User: A phenylalanine on a loop of this target, a lipoyl-binding domain-containing protein from the Bacteroidota/Chlorobiota group, meets both chains of an antibody Fv. What surrounds it?

Target: MLEKDKTLRNFTIGGIYYKTSLTNKFKNREPYEEPNTNLVKAFIPGTIVEIKVKHGQKVLEGEPLLLLEAMKMRNIIIAPKDARIKKLWVKVNDLVSRNQLLIELY

Starting Fv: VH: QVQLVQSGAEVKKPGSSVKVSCKASGYTSRGYSISWVRQAPGQGLEYLGYILPGAGFTNYNDKFKGRVTITADKSTSTAYMELSSLRSEDTAVYYCARGKYYYHPNPAEVWGQGTMVTVSS VL: DVVMTQSPLSLPVTLGQPASISCRSSQSLLLSDGLSFFYWFQQRPGQSPRRLIYKTSNRDSGVPDRFSGSGSGTDFTLKISRVEAEDVGVYYCMQSLLGRATFGQGTKLEIK

This is the structural model for those sequences.
């Protein structure tokens, strides 16, 4: 059994799965899972251009948290649930990497 | 179960505008997107833009040169798409589609029935 | 914008036989762990599009398990293990990088 999808990433040459030797591994491949909603991460690298919240602030699901500029396009990051801002890990003008923690909720 | 119901078919003259509505029924979270997609007769799907009603954020396909405006009324769970300065090539079925948008896009999970807009002189 | 290129554009298939549709993006759609901002849609004649596959390989609810998606970054495949009569229609790939979607040209699947 594959522990996780890493084997599939290593075998994604041309999108072909090795049917005979990988049949059981493919059947046990984990489905896509929702991210941890308390950890708000960058889904693409870019620059923080605006932060719309502060420590301790209450936010409702769907409310804006920050703007991230990636490939000259602004992307808004929204609250995934009703929560409070526990910590801001970034500042305006920070360069961030994919999967970098931006905001922690509680 | 979320369902999207769109306004009825419209016949328009060149140079006018059309506004298509898309009402969501059933439970919906505030972390959703409403996208607009059109399909000219016999052609493929073409993306117009989207709105995140909870954040008041919109994004548009630049091809339409600012002719498209997407809005939403959260109190009625209704999104709108307005296309101005209509031309005959704007004749198409216009679809709305709803998806999730938390940490990353997951669009177009549910589609409306489509609204035929015919532009003729 | 990201260009999505489908192949083939016309796909006649004998009932009960497999079918495969390819889609290539002009840039990487990678999200994480081999998943990408990539989707497959089916449009049966006279109907609205229906999402089949989200994030590369996840079937939406109610989609038969004869449909499967695979791929990575820029190269993606939709497979139908055994084509049935209700599978007739046009299939579109789509990307949603940065929330701006673009579609492939469509692949018309027909029973020959």
């Amino acid at each position: 059994m594959l522990e996780k999808d890493k084997t599939l990433r290593n075998f994604t040459i041309g999108g072909i799965y090795y049917k005979t030797s990988l049949t059981n591994k493919f059947k046990n491949r984990e489905p896509y899972e929702e991210p941890n909603t308390n950890l708000v991460k960058a889904f693409i690298p870019g620059t923080i251009v605006e932060i719309k919240v502060k420590h301790g602030q209450k936010v409702l699901e769907g409310e804006p948290l920050l703007l991230l500029e990636a490939m000259k396009m602004r992307n808004i990051i929204i609250a995934p649930k009703d929560a409070r801002i526990k910590k801001l890990w970034v500042k305006v003008n920070d360069l961030v990497s994919r999967n970098q923690l931006l905001i922690e909720l509680y | 179960q979320v369902q999207l119901v769109q306004s009825g078919a419209e016949v328009k003259k060149p140079g006018s505008s059309v506004k298509v509505s898309c009402k969501a029924s059933g439970y919906t979270s505030r972390g959703y997107s409403i996208s607009w997609v059109r399909q000219a007769p016999g052609q493929g799907l073409e993306y117009l833009g989207y709105i995140l009603p909870g954040a008041g954020f919109t994004n548009y396909n630049d091809k339409f040169k600012g002719r498209v405006t997407i809005t939403a009324d959260k109190s009625t769970s209704t999104a709108y798409m307005e296309l101005s300065s209509l031309r005959s090539e704007d004749t198409a079925v216009y679809y709305c589609a709803r998806g999730k948008y938390y940490y990353h896009p997951n669009p177009a999970e549910v589609w409306g029935q489509g609204t035929m807009v015919t532009v003729s002189s | 914008d990201v260009v999505m290129t489908q192949s083939p554009l016309s796909l006649p298939v004998t009932l009960g036989q497999p079918a495969s549709i390819s889609c290539r993006s002009s840039q990487s759609l990678l999200l994480s762990d081999g998943l990408s901002f990539f989707y497959w849609f089916q449009q049966r004649p006279g109907q609205s599009p229906r999402r089949l596959i989200y994030k590369t390989s996840n079937r939406d609810s109610g989609v038969p398990d004869r449909f499967s998606g695979s791929g990575s970054g820029t190269d993606f495949t939709l497979k139908i293990s055994r084509v049935e009569a209700e599978d007739v229609g046009v299939y579109y790939c789509m990307q949603s990088l940065l929330g701006r979607a673009t579609f492939g040209q469509g692949t018309k699947l027909e029973i020959k």

Advisor: That is Phe43, touched by H:His104, H:Pro105 and L:Phe37. H: and L: mark the binder's heavy and light chains, target residues have no prefix, and numbering is sequential along each chain. The heavy chain also covers Ile76, Ile78 and Pro80, while the light chain reaches Met71, Met73 and Arg98. All structures and outcomes here are computed predictions, with no binding measurements behind them.

User: What does H:tyrosine 103 to phenylalanine do?

Advisor: Predicted binding is about unchanged, so the start remains the reference, the best design so far. In CDR-H3, the tyrosine lies along Pro35 to Val40 and hydrogen-bonds to the Asn36 and Thr37 backbone. Phenylalanine touches only Thr37 and Pro80, suggesting those bonds add little.

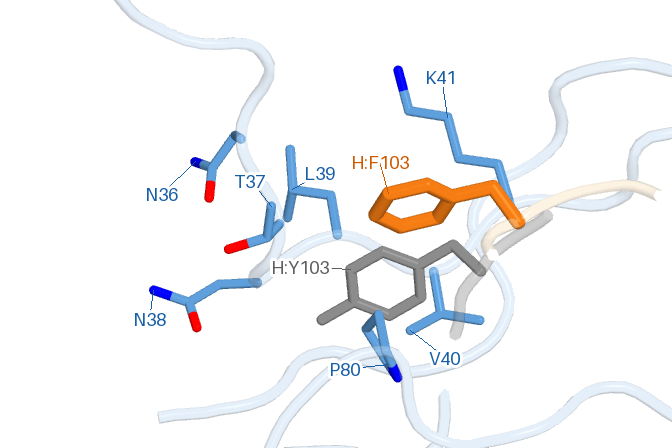
H:tyrosine 103 to phenylalanine near Thr37 and Pro80, with the old side chain gray, the new orange and target residues blue. The close-ups each come from a single predicted structure, whose polar contacts are dashed; the text follows the consensus of the predictions, so the two can differ.

User: And H:tyrosine 102 to phenylalanine?

Advisor: This variant is about as likely to bind, by the model, and is not kept. Either ring rests on Pro80, so the hydroxyl seems dispensable in this setting.

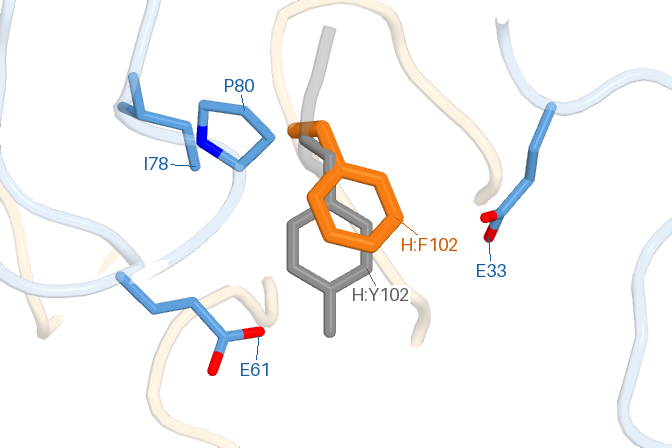
H:tyrosine 102 to phenylalanine near Glu61 and Pro80, with the old binder overlaid on the new pose.

User: What about L:leucine 31 to aspartate?

Advisor: It is predicted to diminish binding. This CDR-L1 leucine hydrogen-bonds to Arg98 through its backbone, whereas aspartate only grazes Arg98 and Phe43 in a shifted pose. Placing an acid near an arginine does not guarantee a salt bridge.

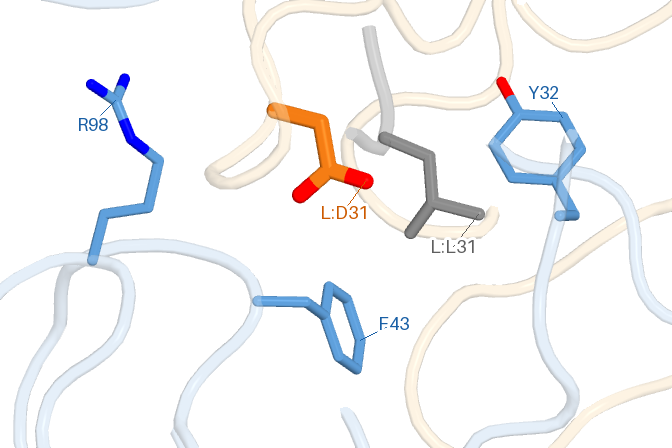
L:leucine 31 to aspartate near Phe43 and Arg98.

User: H:phenylalanine 57 to methionine, with H:histidine 104 to leucine?

Advisor: The pair makes a poorer predicted binder. In CDR-H2, methionine keeps the ring's contact with Ile76 but misses Leu67. Leucine still meets Phe43 but loses histidine's packing and hydrogen bond with Tyr32. Either substitution could be responsible.

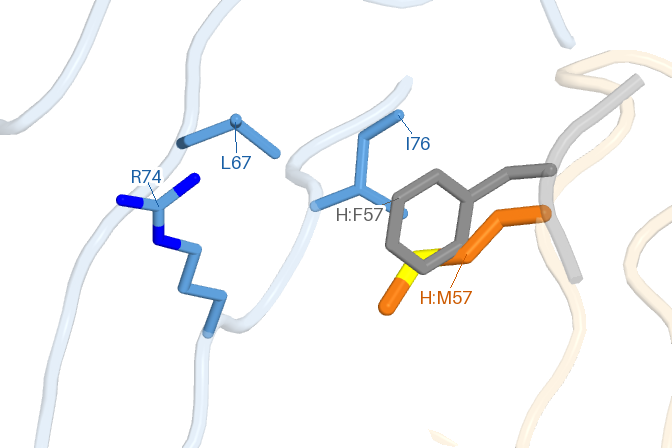
H:phenylalanine 57 to methionine near Leu67 and Ile76.

User: Suppose H:tyrosine 101 to glutamate accompanies L:leucine 31 to aspartate.

Advisor: That variant is expected to be a much weaker binder. The model cannot place it reliably, so its contacts are unknown. The tyrosine lies against Ile78 and bonds to the Ile76 backbone, and a charge beside these nonpolar residues plausibly adds to the aspartate's cost.

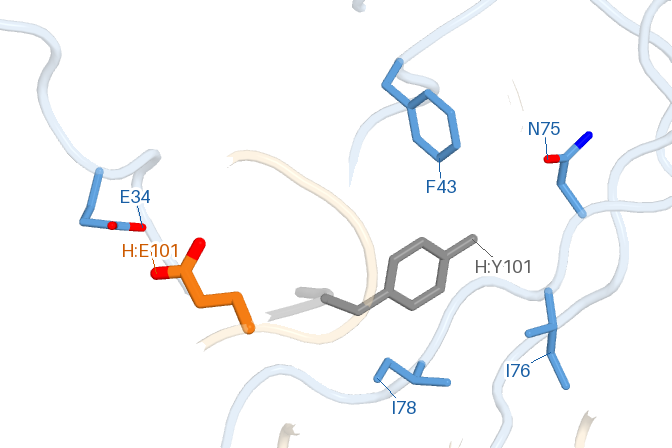
H:tyrosine 101 to glutamate near Ile76 and Ile78, with the variant overlaid on the earlier pose.

User: How about H:histidine 104 to leucine with L:phenylalanine 37 to isoleucine?

Advisor: By the model, it is less likely to bind. Leucine again keeps Phe43 and gives up Tyr32, while the smaller isoleucine in CDR-L1 loses the ring's contact with Phe43. H:Tyr103 also slips off Thr37 and Pro80, so the cost may be shared.

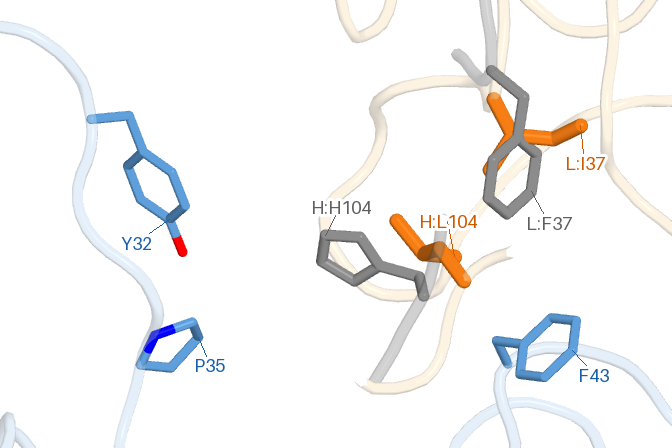
H:histidine 104 to leucine and L:phenylalanine 37 to isoleucine near Tyr32 and Phe43.

User: And H:glycine 54 to glutamine?

Advisor: This substitution is predicted to boost binding and enters the reference. The CDR-H2 glycine only skims Gly62 to Pro64, while glutamine settles against Gly62, perhaps filling space beside a residue with no side chain. The pose shifts: H:Arg30 loses its bond to the Glu61 backbone, H:His104 retains only Phe43, and H:Tyr103 sits more loosely.

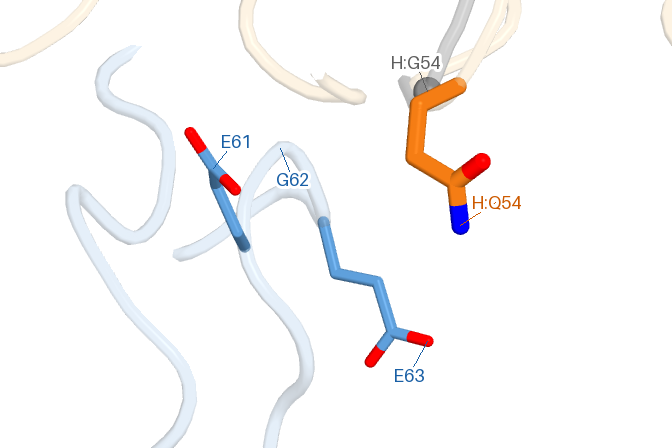
H:glycine 54 to glutamine near Glu61, Gly62 and Glu63.

User: What of H:histidine 104 to isoleucine plus H:proline 105 to tyrosine?

Advisor: It is a poorer predicted binder than the new reference. Isoleucine stays on Phe43, but tyrosine loses proline's contact there, and H:Tyr102 leaves Glu61 and Pro80. Proline's rigidity may help hold CDR-H3 in shape.

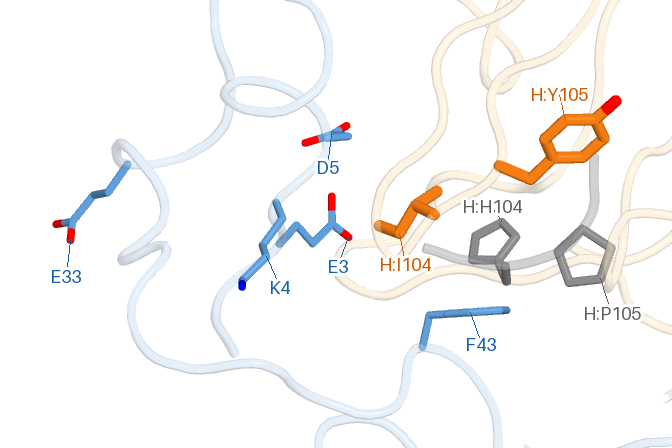
H:histidine 104 to isoleucine and H:proline 105 to tyrosine near Glu33 and Phe43.

User: H:histidine 104 to proline, with L:phenylalanine 38 to leucine?

Advisor: Together they are predicted to diminish binding. Proline gives up histidine's contact with Phe43, and H:Tyr103 moves onto Ala42 and Phe43. Neither residue at L:38 holds a target contact, so any effect there is probably indirect.

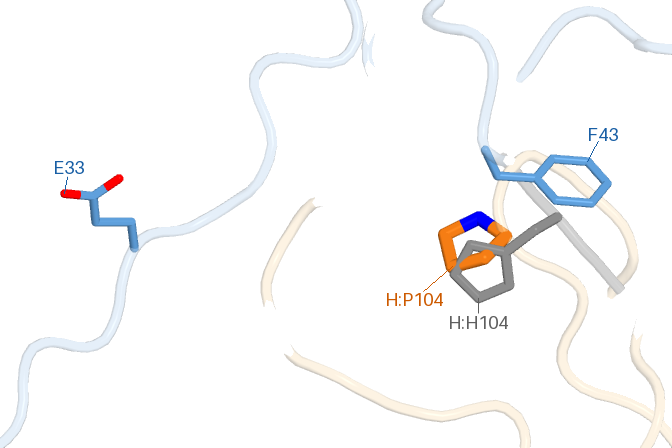
H:histidine 104 to proline near Glu33 and Phe43.

User: What if L:phenylalanine 38 to leucine comes with H:lysine 100 to arginine?

Advisor: The variant is expected to be a weaker binder. Arginine gains a hydrogen bond to the Pro31 backbone where the CDR-H3 lysine has no lasting contact, and L:38 stays off the target. These contacts do not explain the decline.

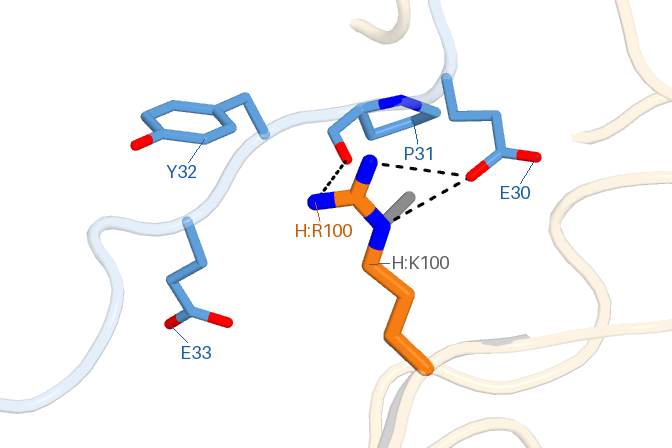
H:lysine 100 to arginine near Pro31 and Tyr32, with the old binder overlaid on the new pose.

User: And H:histidine 104 to aspartate alone?

Advisor: The model makes it less likely to bind. Aspartate loses Phe43 and finds no stable partner, so its charge seems to bring nothing in return. L:Leu97 gains Ile44, while L:Leu98 loses Ala70.

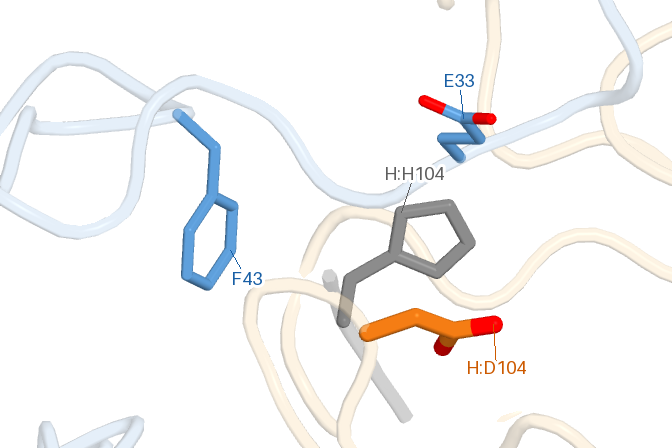
H:histidine 104 to aspartate near Glu33 and Phe43.

User: How does H:tyrosine 103 to phenylalanine fare with L:glycine 99 to tyrosine?

Advisor: Predicted binding stays about level, and the reference stands. Both old residues only brush the target, whereas phenylalanine meets Thr37 and Pro80 and the new CDR-L3 tyrosine meets Met71. L:Asp33 also gains a salt bridge to Arg98, though L:Leu98 loses Ala70. Added contacts need not improve a design.

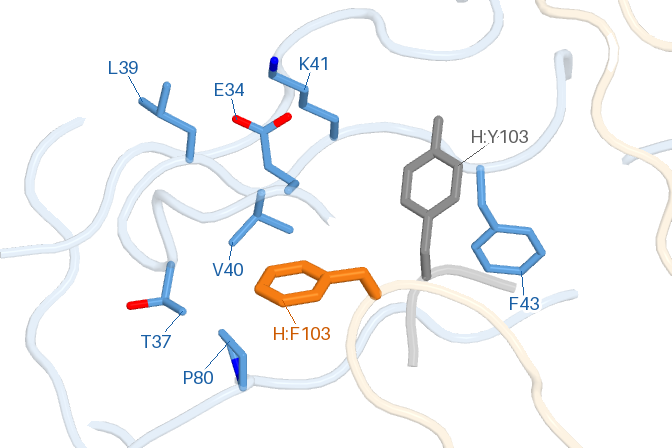
H:tyrosine 103 to phenylalanine near Thr37, Phe43 and Pro80.

User: H:histidine 104 to phenylalanine and H:proline 105 to phenylalanine?

Advisor: These give a poorer predicted binder. Both old residues touch Phe43, but neither new ring settles on the target, and H:Tyr102 loses Glu61. Aromatic rings can stack, but this loop apparently fails to position them for it.

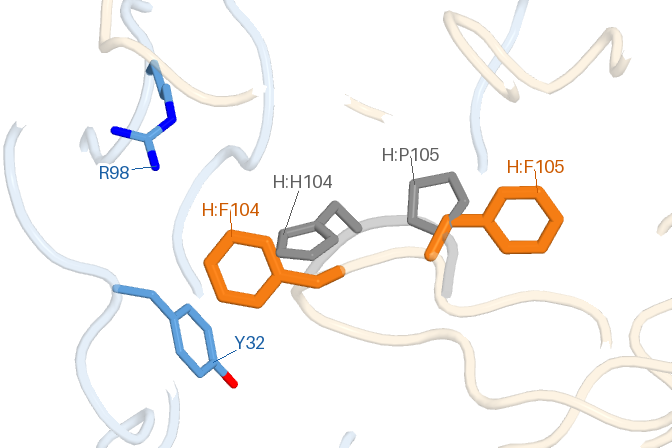
H:histidine 104 and H:proline 105 to phenylalanine near Tyr32 and Arg98, with the old binder overlaid on the new pose.

User: What about L:phenylalanine 37 to proline with L:leucine 98 to histidine?

Advisor: The variant is far less likely to bind, by the model. Phe43 loses both L:37 and H:Pro105 as partners. In CDR-L3, histidine keeps Met71 and Met73 but not Ala70. Uncovering Phe43 and putting a polar ring against methionines could both contribute.

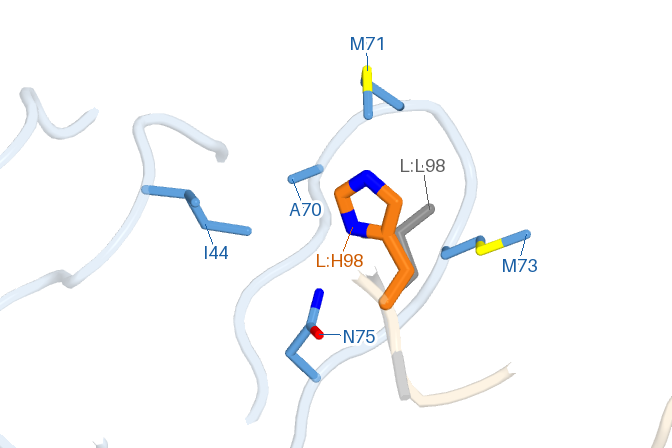
L:leucine 98 to histidine near Ala70, Met71 and Met73.

User: And H:phenylalanine 57 to isoleucine with H:lysine 100 to leucine?

Advisor: They are predicted to diminish binding sharply, and no dependable pose emerges. In the reference, the phenylalanine rests on Ile76 and the lysine has no lasting target contact. Isoleucine may fit less well, or lysine may support CDR-H3; this variant cannot separate the two.

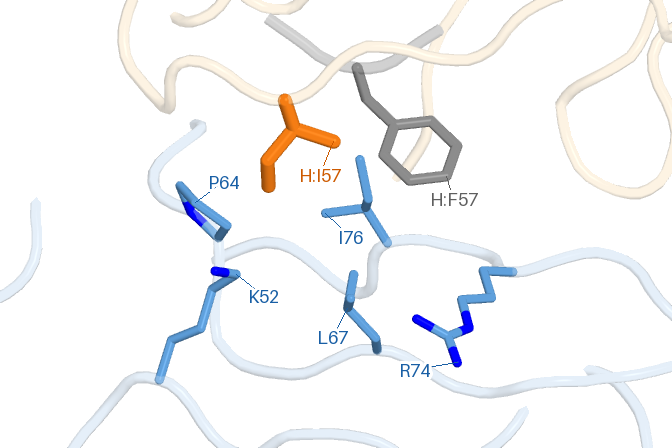
H:phenylalanine 57 to isoleucine near Leu67, Arg74 and Ile76.

User: H:histidine 104 to tyrosine, with H:alanine 108 to methionine?

Advisor: This is a better predicted binder, and both substitutions join the reference. Tyrosine lies against Phe43 as histidine does, and neither residue at H:108 holds the target. In the shifted pose, H:Arg30 gains a hydrogen bond and salt bridge with Glu61, and L:Leu31 leans on Arg98. The larger ring may fit better, or methionine may adjust CDR-H3.

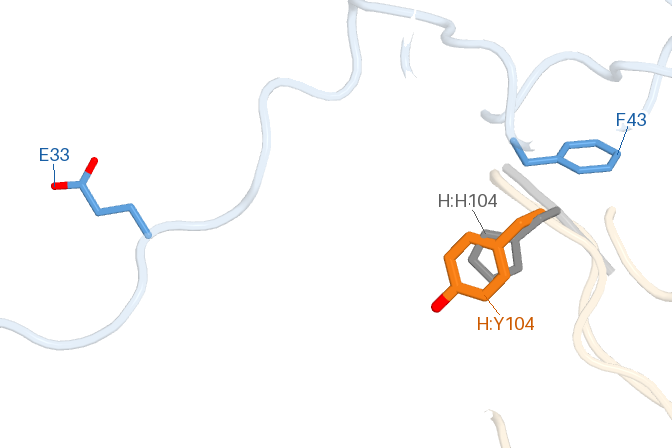
H:histidine 104 to tyrosine near Glu33 and Phe43.

User: What about H:tyrosine 104 to aspartate with L:leucine 30 to serine?

Advisor: It is expected to be a stronger binder and becomes the reference. Aspartate trades Phe43 for a salt bridge with Arg98, while H:Tyr101 moves onto Phe43. Neither residue at L:30 keeps a target contact. The earlier H:Asp104 variant lacks this bridge, so H:Met108, L:Ser30 or both may allow a pose that suits the charge.

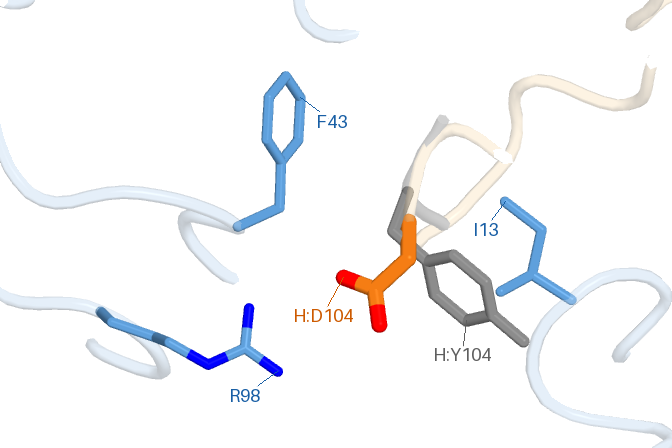
H:tyrosine 104 to aspartate near Phe43 and Arg98, with the old binder overlaid on the new pose.

User: And H:proline 105 to glutamine?

Advisor: That makes a far poorer predicted binder. Glutamine only grazes Phe43 and Asn75, where proline sits against Phe43. H:Tyr101 leaves that ring too, and H:Asp104 moves onto it, losing Arg98. This single substitution suggests that proline both supplies packing and positions its neighbours.

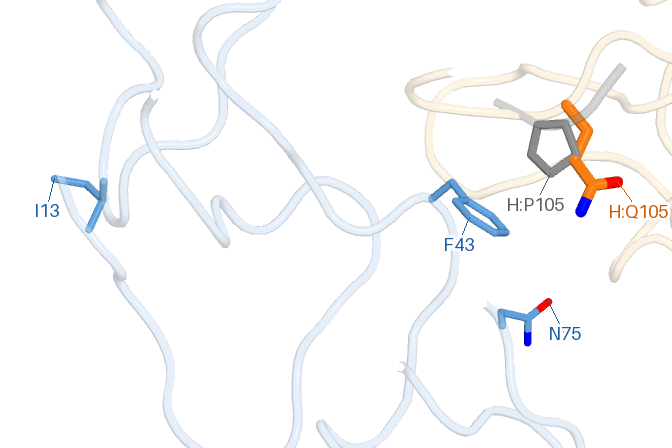
H:proline 105 to glutamine near Phe43 and Asn75.

User: Which design is best overall?

Advisor: The one carrying H:glycine 54 to glutamine, H:histidine 104 to aspartate, H:alanine 108 to methionine and L:leucine 30 to serine. It is expected to be a much stronger binder than the start, and its interface is modelled with confidence.

Final Fv: VH: QVQLVQSGAEVKKPGSSVKVSCKASGYTSRGYSISWVRQAPGQGLEYLGYILPQAGFTNYNDKFKGRVTITADKSTSTAYMELSSLRSEDTAVYYCARGKYYYDPNPMEVWGQGTMVTVSS VL: DVVMTQSPLSLPVTLGQPASISCRSSQSLSLSDGLSFFYWFQQRPGQSPRRLIYKTSNRDSGVPDRFSGSGSGTDFTLKISRVEAEDVGVYYCMQSLLGRATFGQGTKLEIK

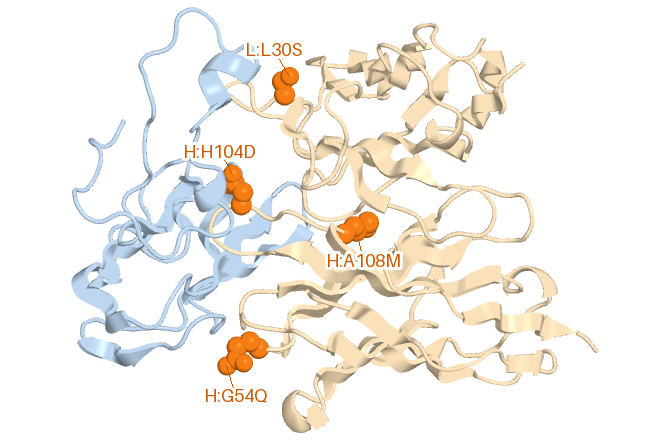
The final complex, with the target pale blue, the binder pale orange and side chains that differ from the start as orange spheres.

User: What does this target want from a binder?

Advisor: The predictions favor nonpolar cover for Phe43, from a compact proline at H:105 and a tyrosine at H:101 that also meets Ile78 and bonds to the Ile76 backbone. They favor an aromatic ring at H:57 against Leu67 and Ile76, leucine at L:98 against Met71, and glutamine over glycine at H:54 beside Gly62.

Around that packing, they favor complementary charges: H:Arg30 with Asp82, and H:Asp104 and L:Asp33 with Arg98. Aspartate at H:104 is favored only alongside H:Met108 and L:Ser30. H:102 and H:103 accept tyrosine or phenylalanine where tried.

The predictions argue against replacing H:Pro105 or putting aspartate at L:31. They also disfavor the variants that alter H:Phe57, H:Lys100, H:Tyr101, L:Phe37, L:Phe38 or L:Leu98, though that evidence comes only from paired substitutions.